The target is a VOC family protein from Jannaschia.

Target sequence: MLNVHQITPFVTVPDLGEGIAFFEGLGFECTFRGCDPDYAFLRCDGGAIRLLADSSATATAAMAQAIVYVDVADVDQLHVALRPFLNSCADDVANGPRDQPYGQRELIVRAPGGTLIFFGSPIK

Starting minibinder: GDRDRDRDRDRDREELAAFMPDIRRFVAEYVESGAESLRRDNPAGLTEEEIEAIAEAQKEALEQFYEERLRRYLAKRDQ

This is the structural model for those sequences.
């Protein structure tokens, strides 16, 4: 029997402070930050992610193909809540929300380092 | 019966083919915006060749992601 408590993805960002600030802007809470190595743990409701700092070409190439999907109750309400933060970002950081032909309404957010964060809820 | 399942699979393939051009166009535009962002703010020092390879890989991954999501949705809808 596996007693799994949580599964958390690692997301690599070029700069840890920038990455923490970005995910806090998305509503995550940083509950642990290491100074050496550059590492952070962030929580958001029933989910969590871990951040590693790495500005290398190898890390950037890896993160450009990474997708983290976040199931939310209502992506439109989420988008309204995030709008002040997203307005402070470059125009191409956020895309959507948009209805998809597979029955989900999705907002895409590009994190520092290239990881794509999808926030999705069923089309009403 | 078997003819009903065959017609469902044929319709699903046709619907998938009808949706995919719009998906490919969106993905191409979105991936290009990411590549341009990386050209403007390039802390890793990537070459243009590396940026283009990353963009192409992301395009393929996103197209596969959307196509598979849609294929599974259509198959489940028909059950």
């Amino acid at each position: 029997m596996l007693n799994v408590h949580q599964i958390t993805p690692f997301v690599t960002v070029p700069d840890l402070g920038e990455g923490i600030a970005f995910f806090e802007g998305l509503g995550f809470e940083c509950t642990f930050r290491g100074c050496d190595p550059d590492y952070a743990f962030l929580r958001c409701d029933g989910g969590a992610i871990r951040l590693l700092a790495d500005s290398s070409a190898t890390a950037t190439a890896a993160m450009a193909q990474a997708i983290v999907y976040v199931d939310v109750a209502d992506v439109d309400q989420l988008h309204v809540a995030l709008r002040p933060f997203l307005n402070s970002c470059a125009d191409d950081v956020a895309n959507g929300p948009r209805d998809q032909p597979y029955g989900q309404r999705e907002l895409i957010v590009r994190a520092p380092g290239g990881t794509l964060i999808f926030f999705g809820s069923p089309i009403k | 019966g078997d003819r009903d399942r065959d017609r469902d699979r044929d319709r699903d393939r046709e619907e998938l083919a009808a949706f995919m051009p719009d998906i490919r166009r969106f993905v191409a535009e979105y991936v290009e915006s990411g590549a341009e962002s990386l050209r403007r703010d390039n802390p890793a020092g990537l070459t243009e060749e590396e940026i283009e390879a990353i963009a192409e890989a992301q395009k393929e991954a996103l197209e596969q992601f959307y196509e598979e999501r849609l294929r599974r949705y259509l198959a489940k809808r028909d059950q």

All structures and shifts in binding described here come from computation, and none has been measured.

Step 1 is F65Q. Binder F65, on helix 2, rests against target I67, Y69 and F118. By prediction, the variant should bind far less tightly than the running best, the starting design. It has no reliable bound position, probably because a polar amide is a poor partner for these hydrophobic strand residues. F65 stays.

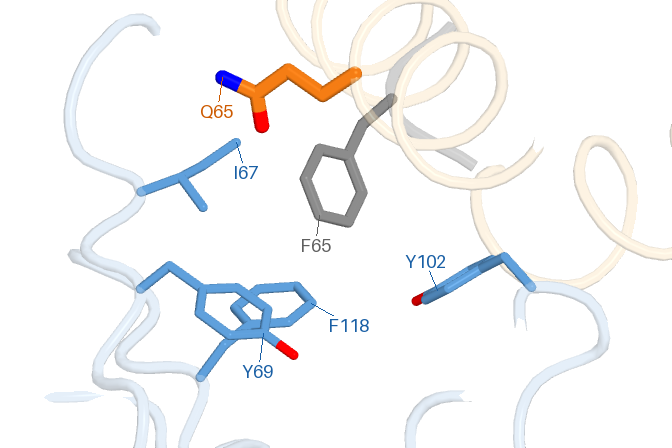
F65Q beside target I67, Y69, Y102 and F118, with the old side chain gray, the new one orange and target residues blue. Throughout, dashed lines are the polar contacts of just the one model drawn; only those that persist from model to model count as bonds in the text.

Step 2 is F65A, replacing the same ring over target I67, Y69 and F118. Think of it as a large downgrade to predicted binding. The binder's placement is again uncertain. Alanine is nonpolar but tiny, which suggests that the patch needs bulk as well as hydrophobicity. The change is dropped.

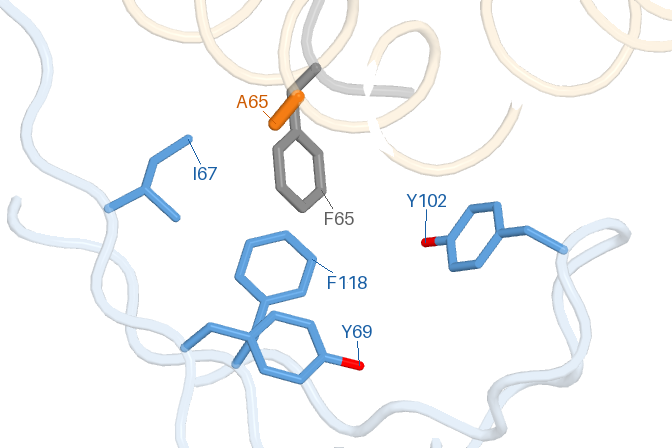
F65A with target I67, Y69, Y102 and F118.

Step 3 is S37N+I54V+R69F. Binder S37 grazes target D92, I54 meets target A61, and R69 lies against target Y102 while forming a salt bridge with E106. If these changes are applied, binding is expected to fall sharply. No dependable complex emerges. Losing the charge pair is a plausible cause, though the effects cannot be separated. None is kept.

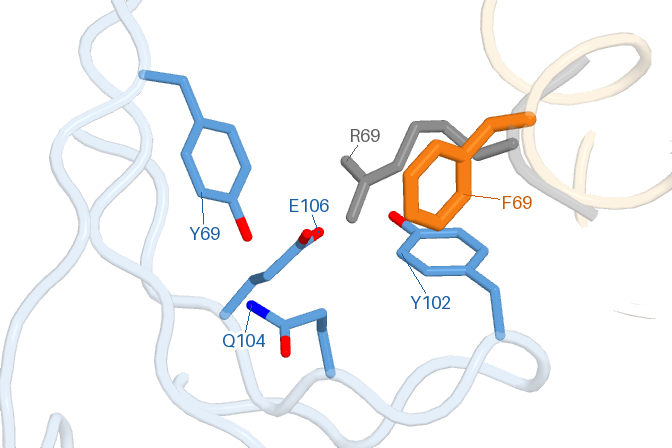
R69F overlaid on the earlier pose, with target Y69, Y102, Q104 and E106.

Step 4 is Y73H, late in helix 2, where the tyrosine leans on target Y102. The modelled interaction keeps about the strength of the running best. H73 still touches target Y102 and adds a hydrogen bond to its backbone, which may offset having a smaller ring. With no clear gain, Y73 remains.

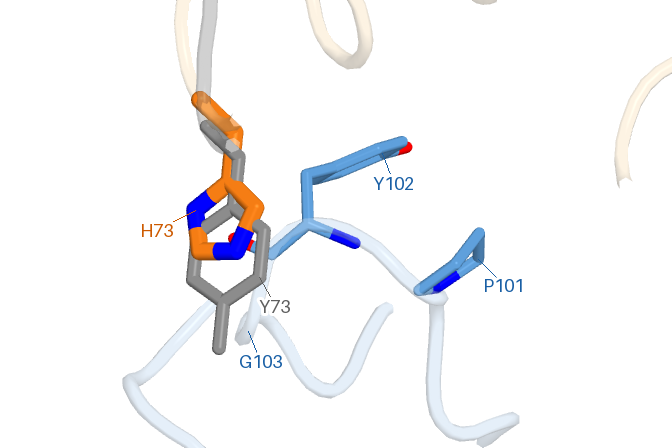
Y73H near target P101, Y102 and G103.

Step 5 is R69A, at the arginine that contacts target Y102 and pairs with E106. The computed verdict: strongly destabilizing for binding. The variant finds no convincing pose. This change isolates R69, and the likely explanation is that a methyl group supplies neither the charge for target E106 nor the reach to cover Y102. R69 stays.

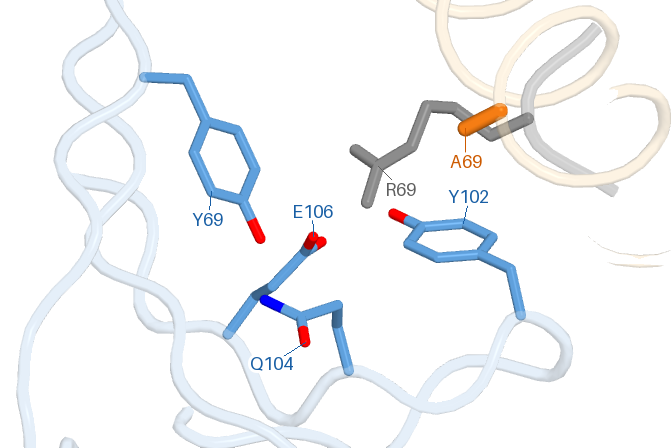
R69A with target Y69, Y102, Q104 and E106.

Step 6 is S37H+Y73I. Binder S37 only brushes target D92, and Y73 sits on target Y102. For this variant, we'd expect much weaker binding than the running best's. The complex is too uncertain to read contacts from. Histidine may crowd the target loop, or branched isoleucine may replace a flat ring poorly. Both are discarded.

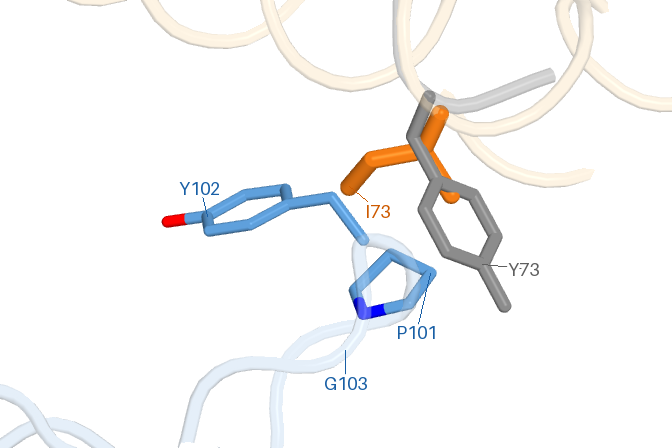
Y73I placed on the earlier pose, near target P101, Y102 and G103.

Step 7 is Q58I+L70Q, both on helix 2. Q58 touches target A64 and hydrogen-bonds to its backbone, while L70 covers target P101 and Y102. The variant is predicted to bind far less tightly than the running best. Its position on the target is unresolved. Removing a hydrogen bond and making a hydrophobic contact polar could each contribute. The running best stands.

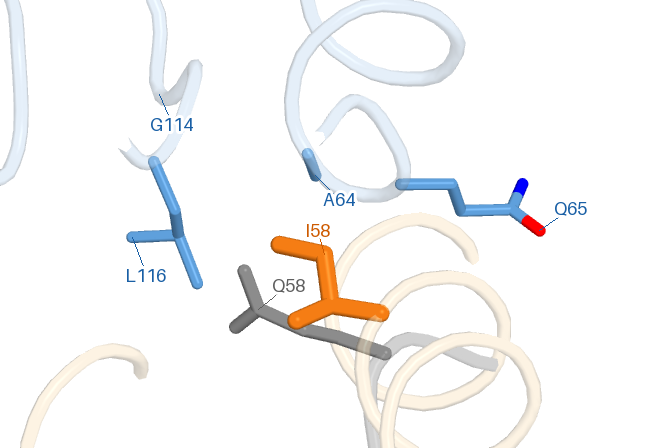
Q58I overlaid on the earlier pose, with target A64, Q65, G114 and L116.

Step 8 is F65I+L70F+Y73I. Binder F65 covers target I67, Y69 and F118, L70 meets target P101 and Y102, and Y73 also touches Y102. Think of the set as a major downgrade to computed binding. No trustworthy arrangement appears. The earlier single changes make loss of the F65 ring a suspect, but the other replacements may also fit badly. The set is dropped.

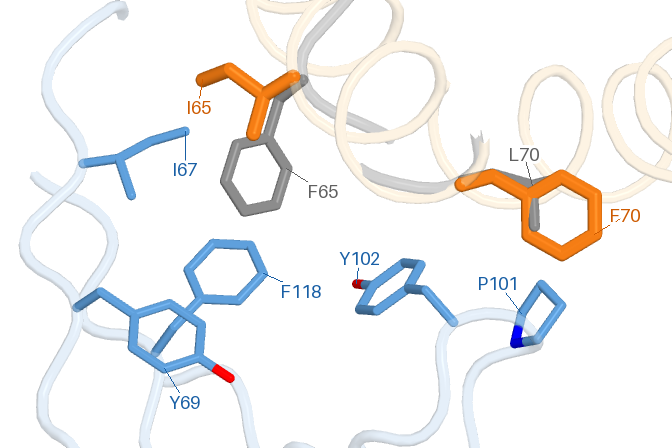
F65I and L70F on the earlier pose, with target I67, Y69, P101, Y102 and F118.

Step 9 is F19Y+L62E. F19, on helix 1, touches target P101, and L62, on helix 2, nestles against target L116 and F118. With both applied, predicted binding goes down steeply. The binder cannot be placed with confidence. Burying a carboxylate against nonpolar side chains is usually costly and may explain this, although F19Y is not cleared. Neither carries forward.

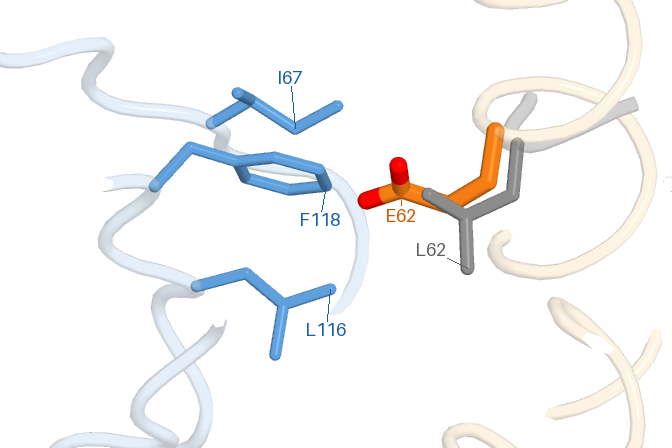
L62E superposed on the earlier pose, with target I67, L116 and F118.

Step 10 is F19L+S33E+L62F. Binder F19 contacts target P101, S33 hydrogen-bonds to target R110, and L62 contacts target L116 and F118. The modelled interaction loses a great deal of strength against the running best. There is no reliable pose to inspect. Phenylalanine could be too bulky at position 62, but the helix 1 changes may share the blame. All are set aside.

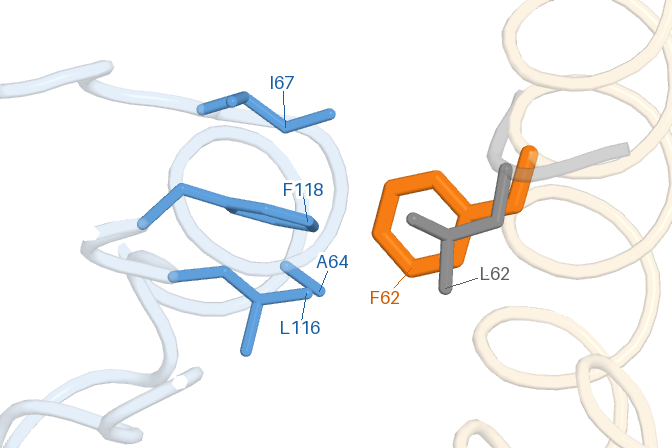
L62F on the earlier pose, among target A64, I67, L116 and F118.

Step 11 is F19L+L62Y+R69K. The old residues touch target P101, the L116 and F118 patch, and Y102 and E106, respectively. The predicted verdict: heavily destabilizing for binding. The bound geometry is unclear. Tyrosine may overfill the leucine's space, and lysine, though positive, may not reproduce arginine's salt bridge. The starting design remains the running best.

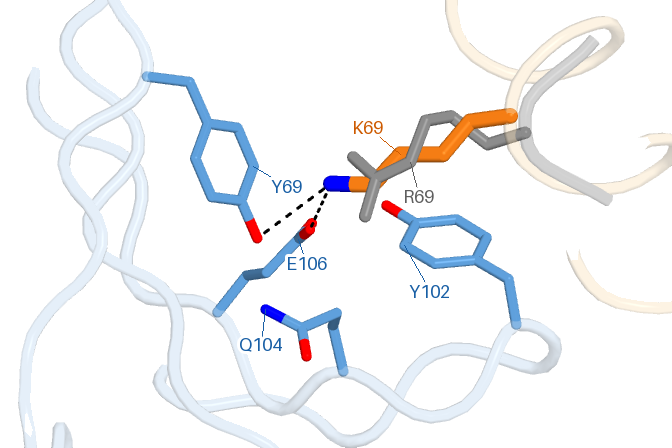
R69K with target Y69, Y102, Q104 and E106.

Step 12 is Q58E, at the glutamine that lies on target A64 and bonds to its backbone. Here we'd expect stronger binding than the running best's. E58 forms a salt bridge with target R110 and contacts Q65 and L116. Elsewhere, binder S37 gains a hydrogen bond to target D92, and L46 reaches target A59. Binder S33, L38 and R40 lose their links to target R110, T60 and D92, respectively. The new charge pair, made with almost no change in side-chain size, seems to outweigh these losses. Q58E carries forward.

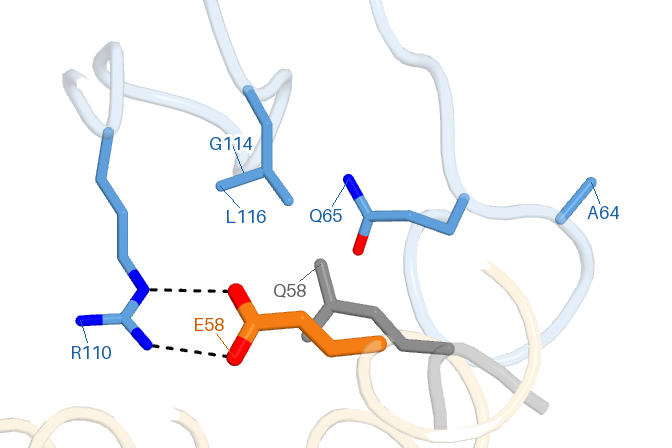
Q58E among target A64, Q65, R110, G114 and L116.

Step 13 is Y30F+A44Q+I54L. Y30, on helix 1, contacts target N95, I108, R110 and L116, with a backbone hydrogen bond to R110. A44, in the binder's loop, has no lasting contact, and I54 now touches target T58 and A62. By prediction, this variant should bind more tightly than the running best. F30 keeps the tyrosine's contacts, so the hydroxyl appears dispensable. Q44 hydrogen-bonds to target T58, and L54 adds target A61. Binder L46 shifts from target A59 to T58, while E58 leaves target Q65. A closer fit along the alanine-rich target helix may be responsible, but no single change can be credited. All three are kept.

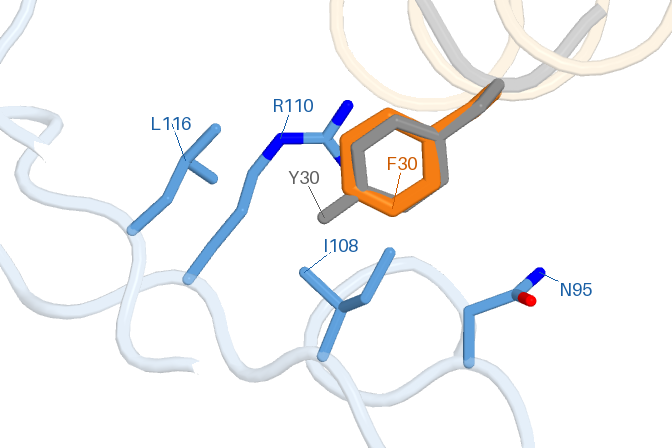
Y30F with target N95, I108, R110 and L116.

Step 14 is G34Y+F65Y+Y66E. Binder G34 skims target D92 and R110, F65 covers target I67, Y69 and F118, and Y66 meets target Y102 and F118. Think of this as a severe downgrade to expected binding. No well-defined complex results. A hydroxyl and a charge in the hydrophobic core could both hurt, as could new bulk at position 34. The changes are dropped.

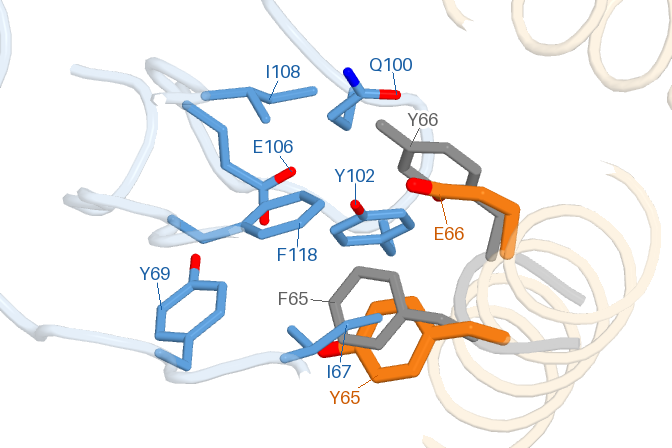
F65Y and Y66E on the earlier pose, with target I67, Y69, Q100, Y102, E106, I108 and F118.

Step 15 is A57K, on binder helix 2, where the alanine rests on target A62. If it is applied, binding is predicted to go down. K57 makes only glancing contact with target M63, while binder L46 loses target T58 and L54 loses target A61. The long, charged side chain probably disturbs the close approach of the helices. Alanine stays.

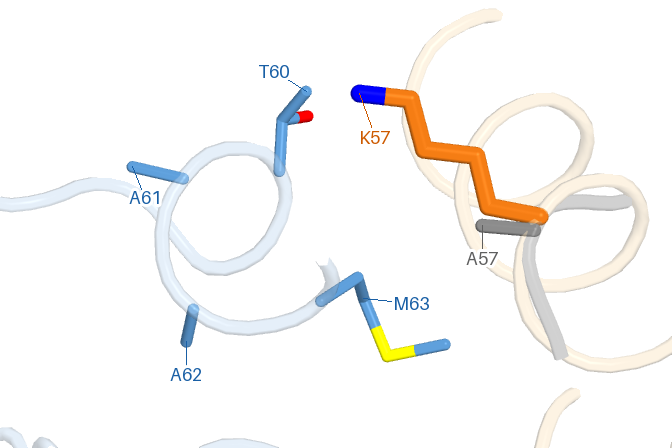
A57K beside target T60, A61, A62 and M63.

Step 16 is A53I+F65L+R69Q. Binder A53 just reaches target A62, F65 spans target I67, Y69 and F118, and R69 engages target Y102 and E106. The computed interaction loses strength against the running best. I53 settles onto target A62, but L65 retains only target F118, and Q69 keeps target Y102 without the salt bridge. Extra packing at the edge apparently cannot repay losses at the centre. None is kept.

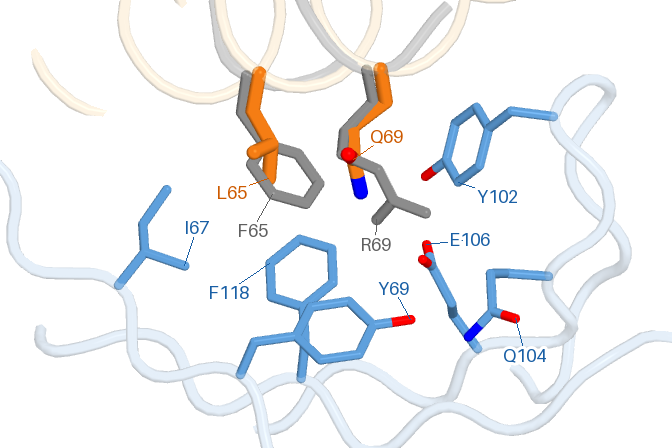
F65L and R69Q with target I67, Y69, Y102, Q104, E106 and F118.

Step 17 is S37N+R69V+Y73M. Binder S37 hydrogen-bonds to target D92, R69 pairs with target E106, and both R69 and Y73 touch target Y102. The modelled verdict: strongly destabilizing for binding. N37 preserves the serine's bond, M73 contacts target P101 and Y102, and V69 still meets Y102. The missing salt bridge is the clearest suspect, though the contacts do not explain why the drop exceeds that of step 16. The running best is unchanged.

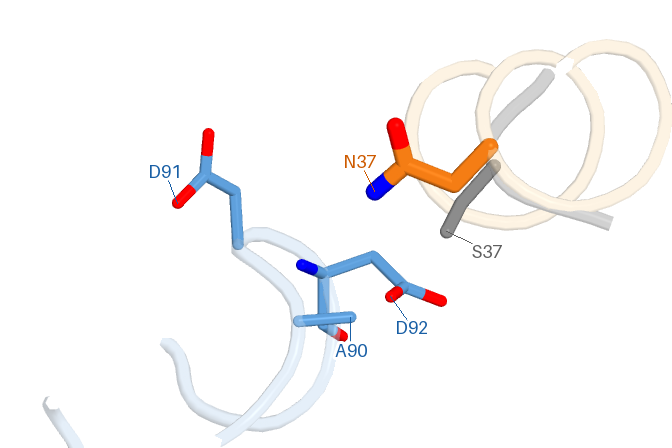
S37N near target A90, D91 and D92.

Step 18 is I23Y+F30W, both on helix 1. I23 lightly brushes target P101, and F30 contacts target N95, I108, R110 and L116. For this pair, we'd expect binding to be stronger than the running best's. Y23 rests on target P101 and hydrogen-bonds to Q100. W30 keeps the earlier contacts, including the backbone bond, and extends over target D92, V93 and A94. Binder Q44 loses its bond to target T58, and binder A57 leaves target A62. The larger aromatics likely help by covering more of the target's loops. Both carry forward.

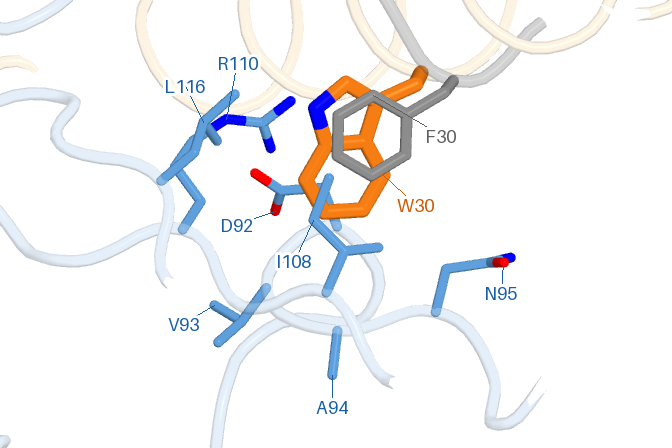
F30W with target D92, V93, A94, N95, I108, R110 and L116.

Step 19 is W30F+R69K. Binder W30 spans target D92 through N95 as well as I108, R110 and L116, and R69 engages target Y102 and E106. The variant should, by computation, bind less tightly than the running best. F30 gives up target D92, V93 and A94, and K69 touches target Y102 without bridging to E106. Binder Q44 and L54 regain target T58, and binder A57 regains target A62, apparently too little to compensate. Both the smaller ring and the lost charge pair may matter. Neither change is kept.

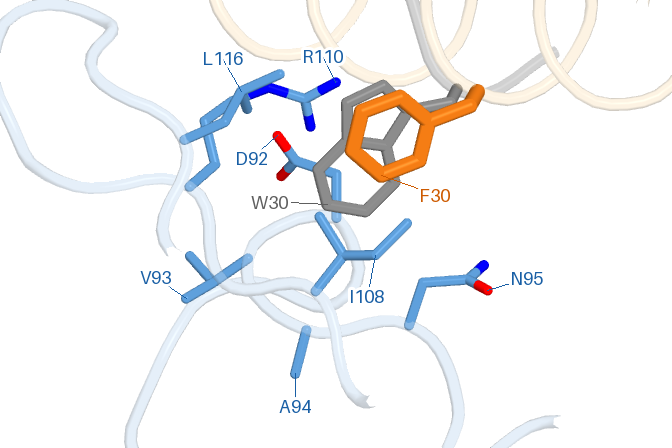
W30F with target D92, V93, A94, N95, I108, R110 and L116.

The overall best is the design from step 18, which carries I23Y+Y30W+A44Q+I54L+Q58E relative to the start. It is predicted to bind far better than the starting design, and its interface is modelled with confidence.

Final sequence: GDRDRDRDRDRDREELAAFMPDYRRFVAEWVESGAESLRRDNPQGLTEEEIEALAEAEKEALEQFYEERLRRYLAKRDQ

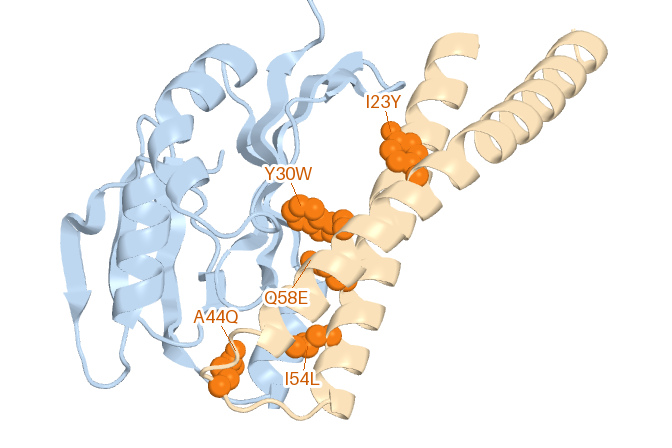
The final complex, with the target pale blue, the binder pale orange and side chains that differ from the start as orange spheres.

The predictions favor a hydrophobic face on binder helix 2: phenylalanine at 65 over target I67, Y69 and F118, leucine at 62 against target L116 and F118, and Y66, L70 and Y73 gathered around target Y102. Histidine is tolerated at 73. Salt bridges flank this face, with arginine at 69 for target E106 and glutamate at 58 for target R110. Single changes support the choices at 58, 65 and 69, whereas the evidence at 62, 66 and 70 comes only from combinations.

On helix 1, the favored pairing is tryptophan at 30, reaching from the target's strands to its D92 to N95 loop, with tyrosine at 23 by target Q100 and P101. At the edge of the final model, binder S37 hydrogen-bonds to target D92, Q44 bonds to target T60 and the S55 backbone, and L54 lies on target T60, A61 and A64. Binder position 57, now against target Q65, does better with alanine than with lysine. The predictions argue against shrinking F65 or making it polar, replacing R69 and, less certainly, putting charge or extra bulk into the hydrophobic core.